User: In the starting model, a lysine on the target sits among aspartates from an antibody's light chain. The target is Protein yippee-like PJ691.02 from Schizosaccharomyces pombe, and the binder is an Fv.

Target: MGRYYPVHLKSRCYVCAKCKTHLAFKGHLLSHDYRGKNGPACLFKRVENVIEMEPKTEQMSTGRFIVRHIHCCRCHTYIGWKYVSSYEPSQKFKDGHYILEMQDAVLQRDDPEPDDCFIHPPITFLSSSFS

Starting design: VH: QITLKESGPTLVKPTQTLTLTCTFSGFSPTDVVISFSWIRQPPGKALEWLASISDYGMIKYNPSLKSRLTVTKDTSKNQVVLTMTNMDPVDTATYYCARAEGLNYFYWGQGTLVTVSS VL: DIQMTQSPSSLSTSVGDRVTITCRASQDVEEDLAWYQQKPGKAPKLLIYDADILASGVASRFSGSGSGTDFTFTISSLQPEDVATYFCQQSFSTPYTFGQGTKLEIK

How should I read the comparisons?

Expert: Every structure and outcome here comes from computational prediction, not measurement. Each mutant is compared with the parent, the best design so far. Numbering is sequential along each chain. Binder residues are marked VH or VL, and unmarked residues, like that lysine, K26, belong to the target.

User: Is VH Y56N an upgrade?

Expert: No, it is predicted to be a large downgrade. The CDR-H2 tyrosine rests against L30 and H97. The mutant cannot be placed reliably on the target, so its contacts offer no explanation.

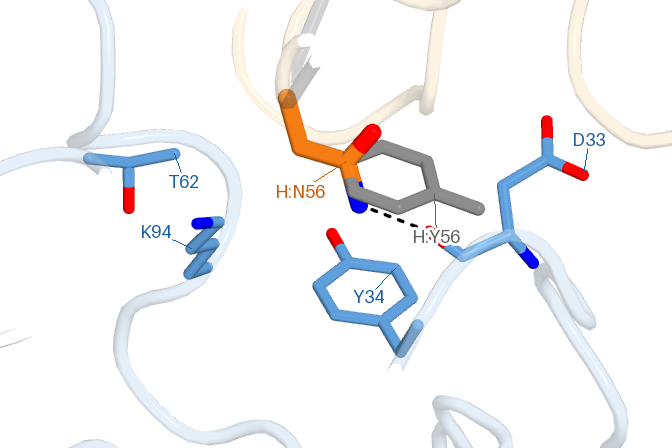
VH Y56N near D33, Y34, T62 and K94, with the parent overlaid on the new pose, the old side chain gray, the new one orange and target residues blue. The close-ups each come from a single predicted structure, whose polar contacts are dashed; the description keeps to bonds found in a majority of the models.

User: Is binding diminished in the mutant with VH Y107Q and VL D52Q?

Expert: No, predicted binding is undiminished, though no better, so the parent stays. In CDR-H3, VH Q107 loses the tyrosine's hydrogen bond to H8. In CDR-L2, VL Q52 trades a salt bridge with R12 for a hydrogen bond to R109. VL D50 picks up a bridge to R12, which may compensate.

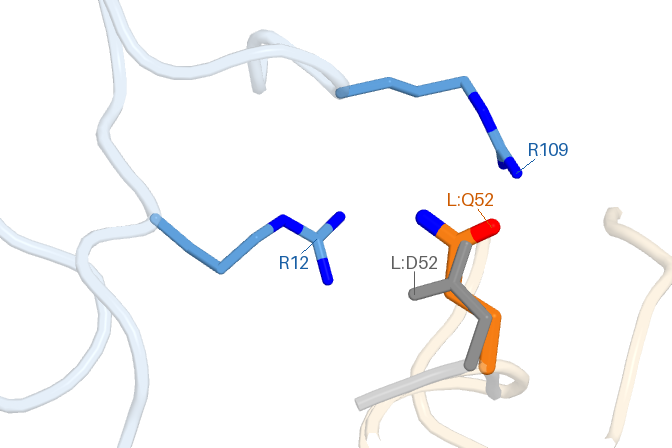
VL D52Q with R12 and R109.

User: Does binding survive VH G102T intact?

Expert: Yes, it is modelled as intact, at about the same level. The CDR-H3 glycine only grazes G27, whereas threonine sits against it and hydrogen-bonds to its backbone. The added contact brings no clear benefit, and the swap is not kept.

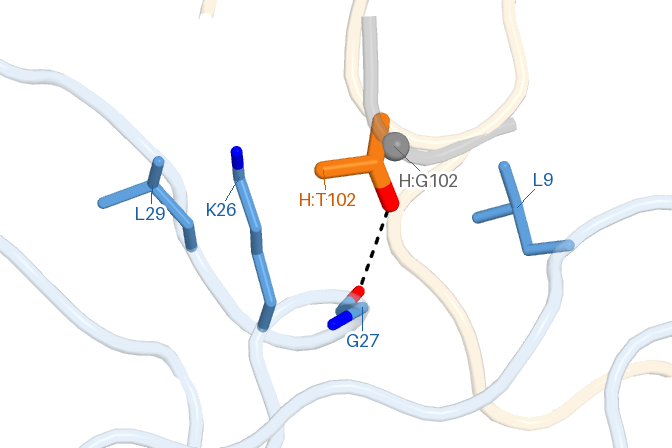
VH G102T with L9, K26, G27 and L29.

User: Does VH Y56G disrupt association with the target?

Expert: No, predicted association is promoted, and this becomes the parent. Glycine gives up the ring's contacts with L30 and H97 and just brushes F93, while neighbouring VH D55 gains a salt bridge with K45. Since asparagine fares badly here, the benefit may come from glycine's backbone freedom more than from simply removing the ring.

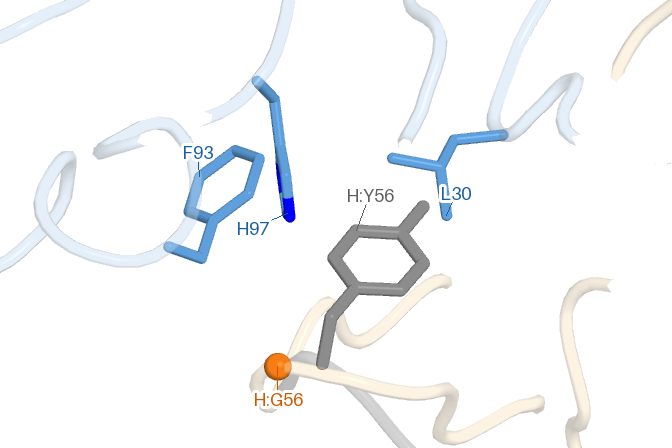
VH Y56G with L30, F93 and H97.

User: Is VH V32G together with VH D55E an upgrade?

Expert: Yes, a predicted upgrade, and both swaps carry forward. In CDR-H1, glycine largely gives up valine's packing against L9 and G27, while VH E55 lacks the aspartate's bridge to K45 in this model. However, VH P29 now meets P6, and VH D31 exchanges its salt bridge with R46 for a backbone pairing with V7 and a hydrogen bond to H8. Glycine may let the loop settle along this stretch, though neither swap is tested alone.

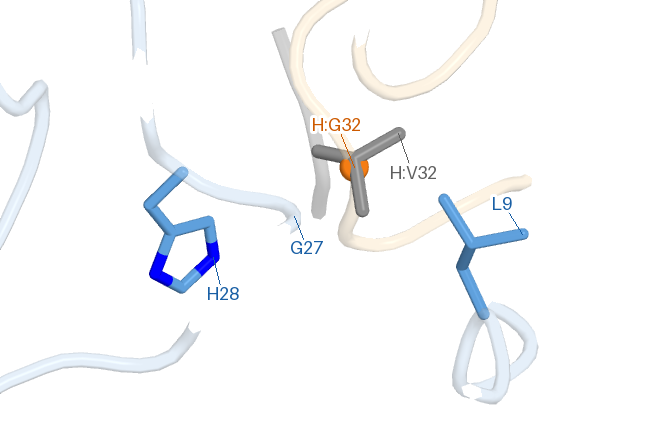
VH V32G with L9, G27 and H28.

User: Is binding diminished in the VL E30N mutant?

Expert: No, it is computed to be about the same, and the parent stays. The CDR-L1 glutamate only skims Y14, H32 and L107, and asparagine finds no lasting partner, suggesting a peripheral position.

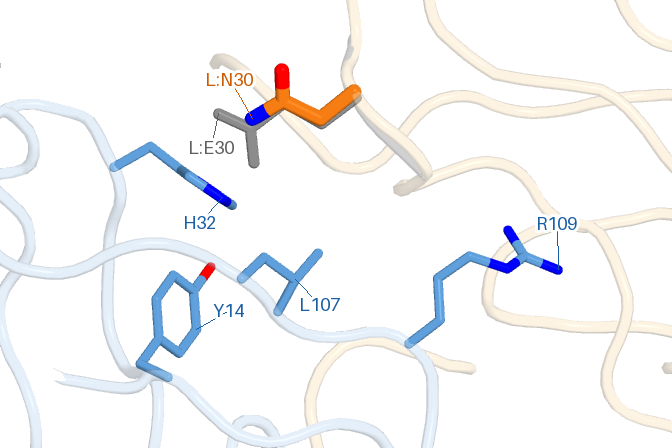
VL E30N with Y14, H32, L107 and R109.

User: Does binding survive VL T94H intact?

Expert: No, it is predicted to weaken greatly. Both threonine and histidine hydrogen-bond to D33 from CDR-L3, but the mutant docks differently. The larger ring may not fit the original arrangement, even though it can make a similar bond.

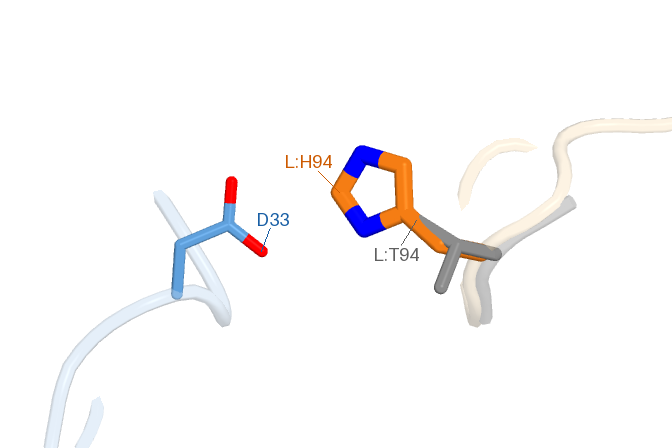
VL T94H beside D33, with the parent overlaid on the new pose.

User: Does VL I53T disrupt association?

Expert: Yes, association is disrupted in the prediction. The CDR-L2 isoleucine lies against K10, whereas threonine only brushes R12. Lysine's long hydrocarbon stem probably suits the larger, nonpolar side chain. VH D31 also loses its bonds to V7 and H8.

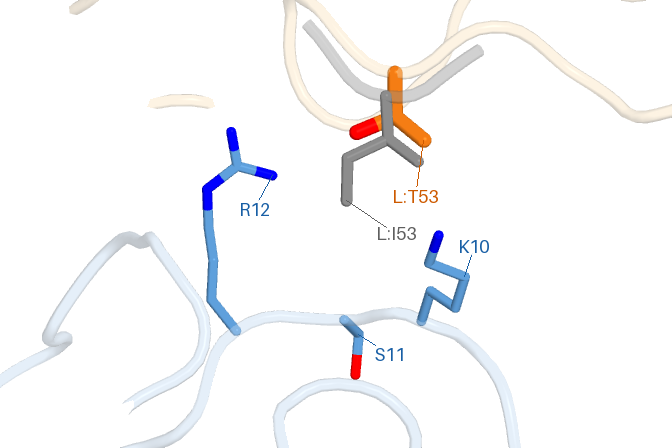
VL I53T with K10, S11 and R12.

User: Is VH G32Y with VL F92N an upgrade?

Expert: No, a steep predicted downgrade. In the parent, VH G32 lies lightly against L9 and G27, and VL F92 in CDR-L3 leans on H32. No trustworthy pose emerges for the mutant. Crowding in CDR-H1 and the loss of aromatic packing are both plausible, but cannot be separated.

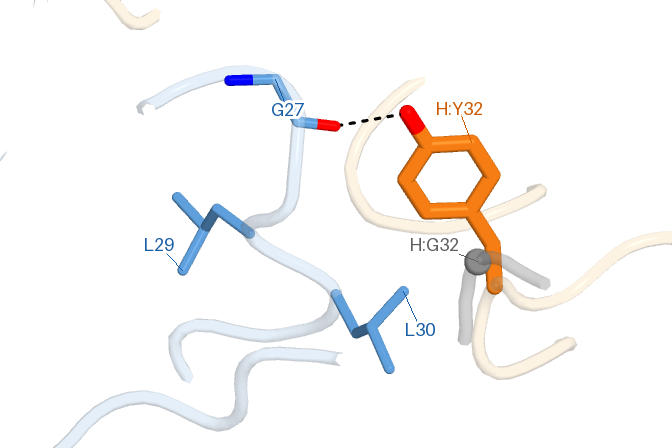
VH G32Y near G27, L29 and L30, with the parent overlaid on the new pose.

User: Is binding diminished in the VL E31D mutant?

Expert: No, predicted binding is enhanced, and this is the new parent. The CDR-L1 glutamate packs and pairs with R109. Aspartate keeps that salt bridge, adds bridges to R12 and K26, and rests against R12. The charge is unchanged, so the shorter side chain seems to position it better within this basic cluster.

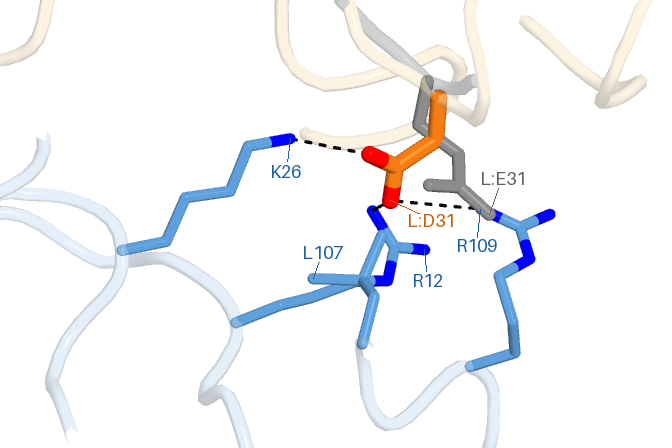
VL E31D with R12, K26, L107 and R109.

User: Does binding survive VL E30R plus VL D52F intact?

Expert: No, it is expected to weaken sharply. VL R30 replaces a marginal contact with no stable one, and VL F52 lies against R12 and R109 in place of the salt bridge to R12. Removing acids and adding a positive charge probably suits this basic patch poorly. VH D31 also lets go of V7 and H8.

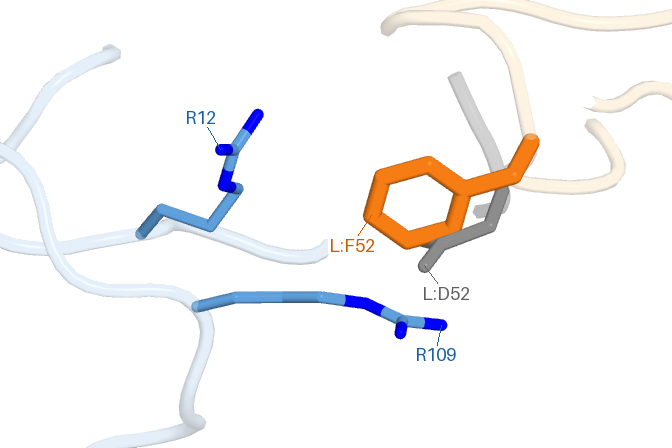
VL D52F with R12 and R109.

User: Does VH S54F with VL D31E disrupt association?

Expert: No, modelled association is essentially unaffected, so the parent stays. In CDR-H2, phenylalanine reaches L30 where serine has no regular contact. VL E31 keeps the bridge to R109 but loses those to R12 and K26. Because glutamate alone is less favorable there, the phenylalanine may be offsetting a loss.

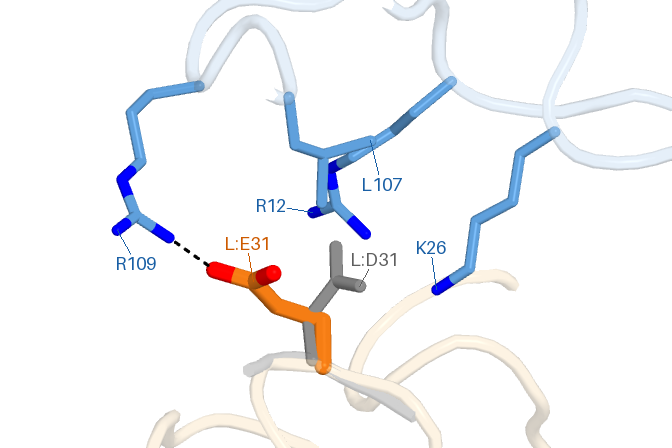
VL D31E with R12, K26, L107 and R109.

User: Is VH G32V with VL D32S an upgrade?

Expert: No, a predicted downgrade. The restored valine presses against P6 and L9, more contact than glycine makes, but VH D31 loses its bonds to V7 and H8. In CDR-L1, serine offers only a hydrogen bond to K26, where aspartate forms a salt bridge and also bonds to H32. Either swap could be responsible.

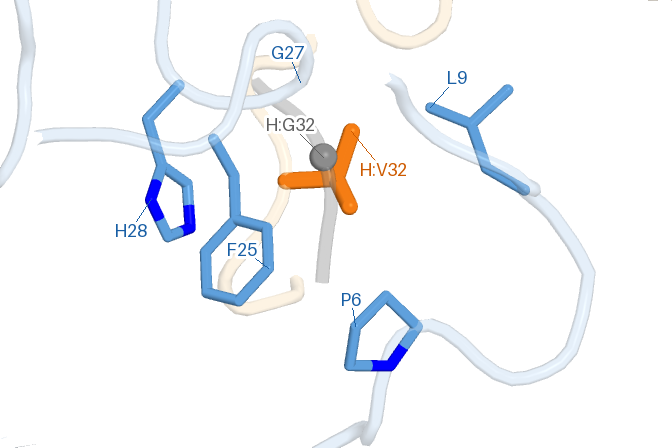
VH G32V with P6, L9, F25, G27 and H28.

User: Is binding diminished with VH T30F and VH D31I?

Expert: Yes, greatly diminished in the prediction. VH T30 only skims P6, V7 and L9, and phenylalanine merely grazes G27. VH D31, however, hydrogen-bonds with V7, H8, L9 and H28, while isoleucine just rests on P6. Losing that polar network is the likelier cause, although the swaps are not separated.

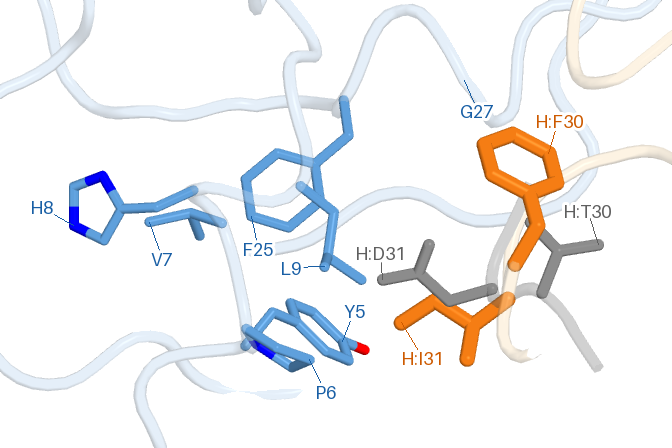
VH D31I and VH T30F with the Y5 to L9 stretch, F25 and G27.

User: Does binding survive VH V33E and VH K60T intact?

Expert: No, computed binding weakens severely. VH V33 in CDR-H1 pairs backbones with G27 and nestles among H28, L30 and K45. Glutamate gains a salt bridge to K45 but loses the G27 and H28 contacts. In CDR-H2, threonine drops the lysine's hydrogen bond to the L30 backbone. The new charge pair apparently cannot repay the combined losses.

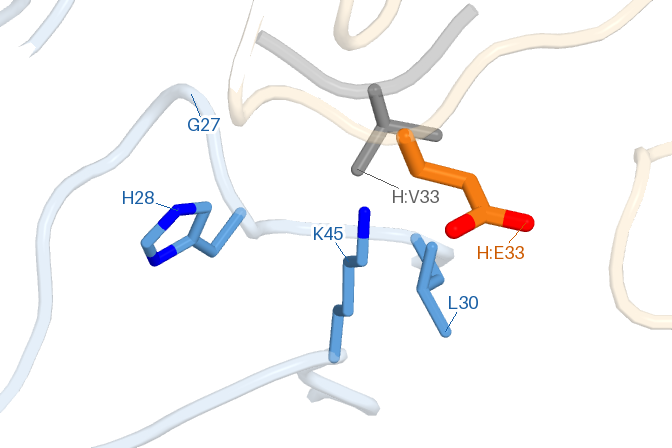
VH V33E with G27, H28, L30 and K45.

User: Does VL Y49W disrupt association?

Expert: Yes, predicted association is badly disrupted. This framework tyrosine lies against L9 and hydrogen-bonds to the K10 backbone. Tryptophan contacts H8 and L9 but loses that bond, and VH D31 loses its bonds to V7 and H8. Both the missing hydroxyl and the wider ring may matter.

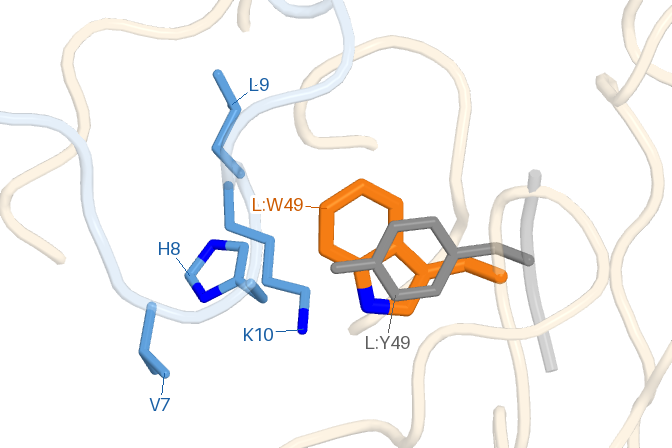
VL Y49W with V7, H8, L9 and K10.

User: Is VH K60I an upgrade?

Expert: No, it is modelled as a downgrade. Lysine donates a hydrogen bond to the L30 backbone, which isoleucine's side chain cannot do. Like threonine, isoleucine makes no consistent target contact, suggesting that this position needs both reach and a donor.

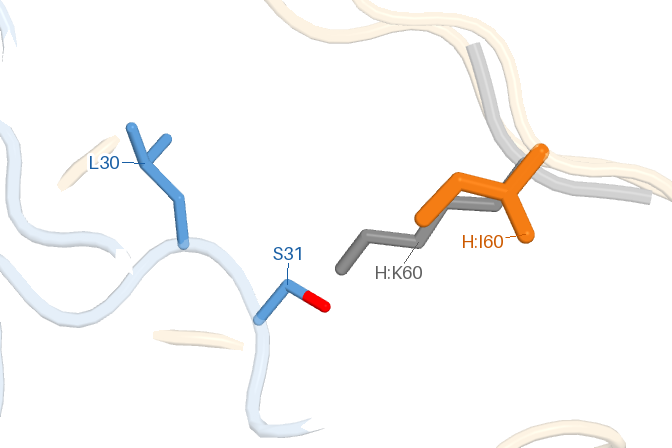
VH K60I with L30 and S31.

User: Is binding diminished with VH F27W and VL D52W?

Expert: Yes, it is predicted to be much diminished. In CDR-H1, tryptophan loses phenylalanine's packing against Y4. VL W52 abandons the R12 salt bridge and lies against D111 and P112, while VH D31 again loses V7 and H8. Either bulky ring could be unsettling the interface.

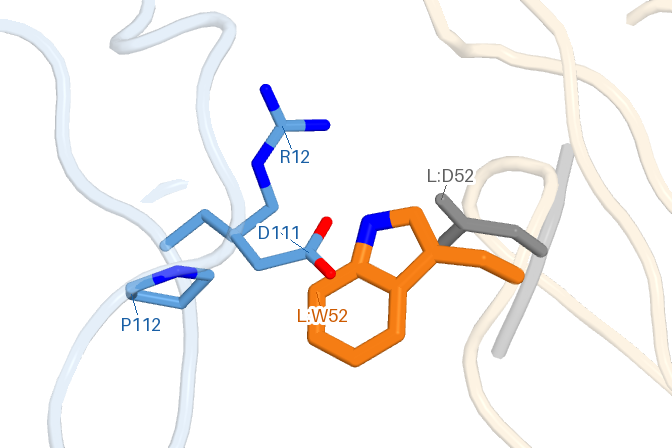
VL D52W with R12, D111 and P112.

User: Does binding survive VL D52Y intact?

Expert: No, predicted binding weakens. Tyrosine replaces the R12 salt bridge with packing and hydrogen bonds to R12 and R109, but VH F27 loses Y4 and VH D31 loses V7 and H8. Glutamine is tolerated here in a paired swap, whereas every mutant with an aromatic here falls behind, so bulk may matter more than the lost charge.

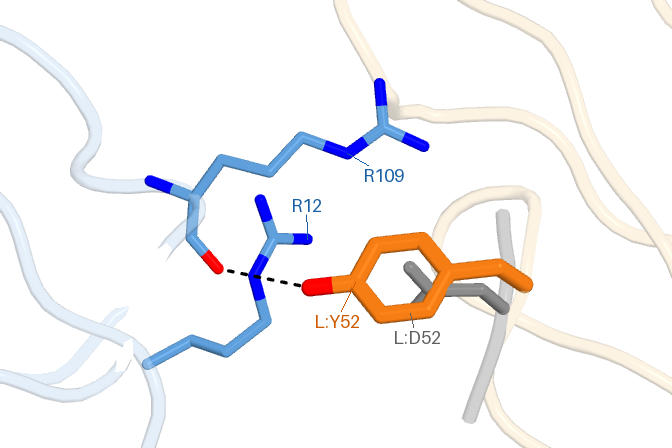
VL D52Y with R12 and R109.

User: Which design is best overall?

Expert: The one carrying VH V32G, VH D55E, VH Y56G and VL E31D. It is predicted to bind far better than the start, with a confidently modelled interface in which VH E55 does bridge to K45.

Its sequence: VH: QITLKESGPTLVKPTQTLTLTCTFSGFSPTDGVISFSWIRQPPGKALEWLASISEGGMIKYNPSLKSRLTVTKDTSKNQVVLTMTNMDPVDTATYYCARAEGLNYFYWGQGTLVTVSS VL: DIQMTQSPSSLSTSVGDRVTITCRASQDVEDDLAWYQQKPGKAPKLLIYDADILASGVASRFSGSGSGTDFTFTISSLQPEDVATYFCQQSFSTPYTFGQGTKLEIK

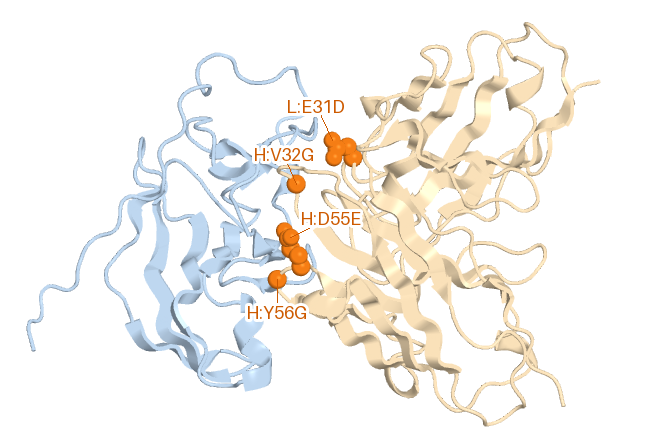
The whole final complex, with the target pale blue, the binder pale orange and side chains that differ from the start as orange spheres.

User: What does this target want from a binder?

Expert: The predictions favor short acidic side chains facing R12, K26 and R109, supplied by VL D31, VL D32, VL D50 and VL D52. Along the target loop from Y4 to K10, they favor hydrogen bonds from VH D31 and VL Y49, surrounded by nonpolar packing from VH F27, VH P29, VH F106 and VL I53. Many weaker predicted binders lose the bonds from VH D31 to V7 and H8, even when the swap is on the other chain.

Around G27 and L30, the models prefer a compact hydrophobic residue at VH V33 and a long donor at VH K60. VH M58 packs with Y34, L43 and F93, while aromatic VL F92 meets H32 and the small, polar VL S93 and VL T94 bond to D33. VH G32 and VH G56 contact little themselves but may help their neighbours settle.

The predictions argue against aromatics replacing VL D52, bulkier rings at VL Y49 or VL T94, asparagine in place of VH G56, and threonine at VL I53. Above all, they discourage gaining a local contact at the cost of hydrogen bonds to the target's backbone.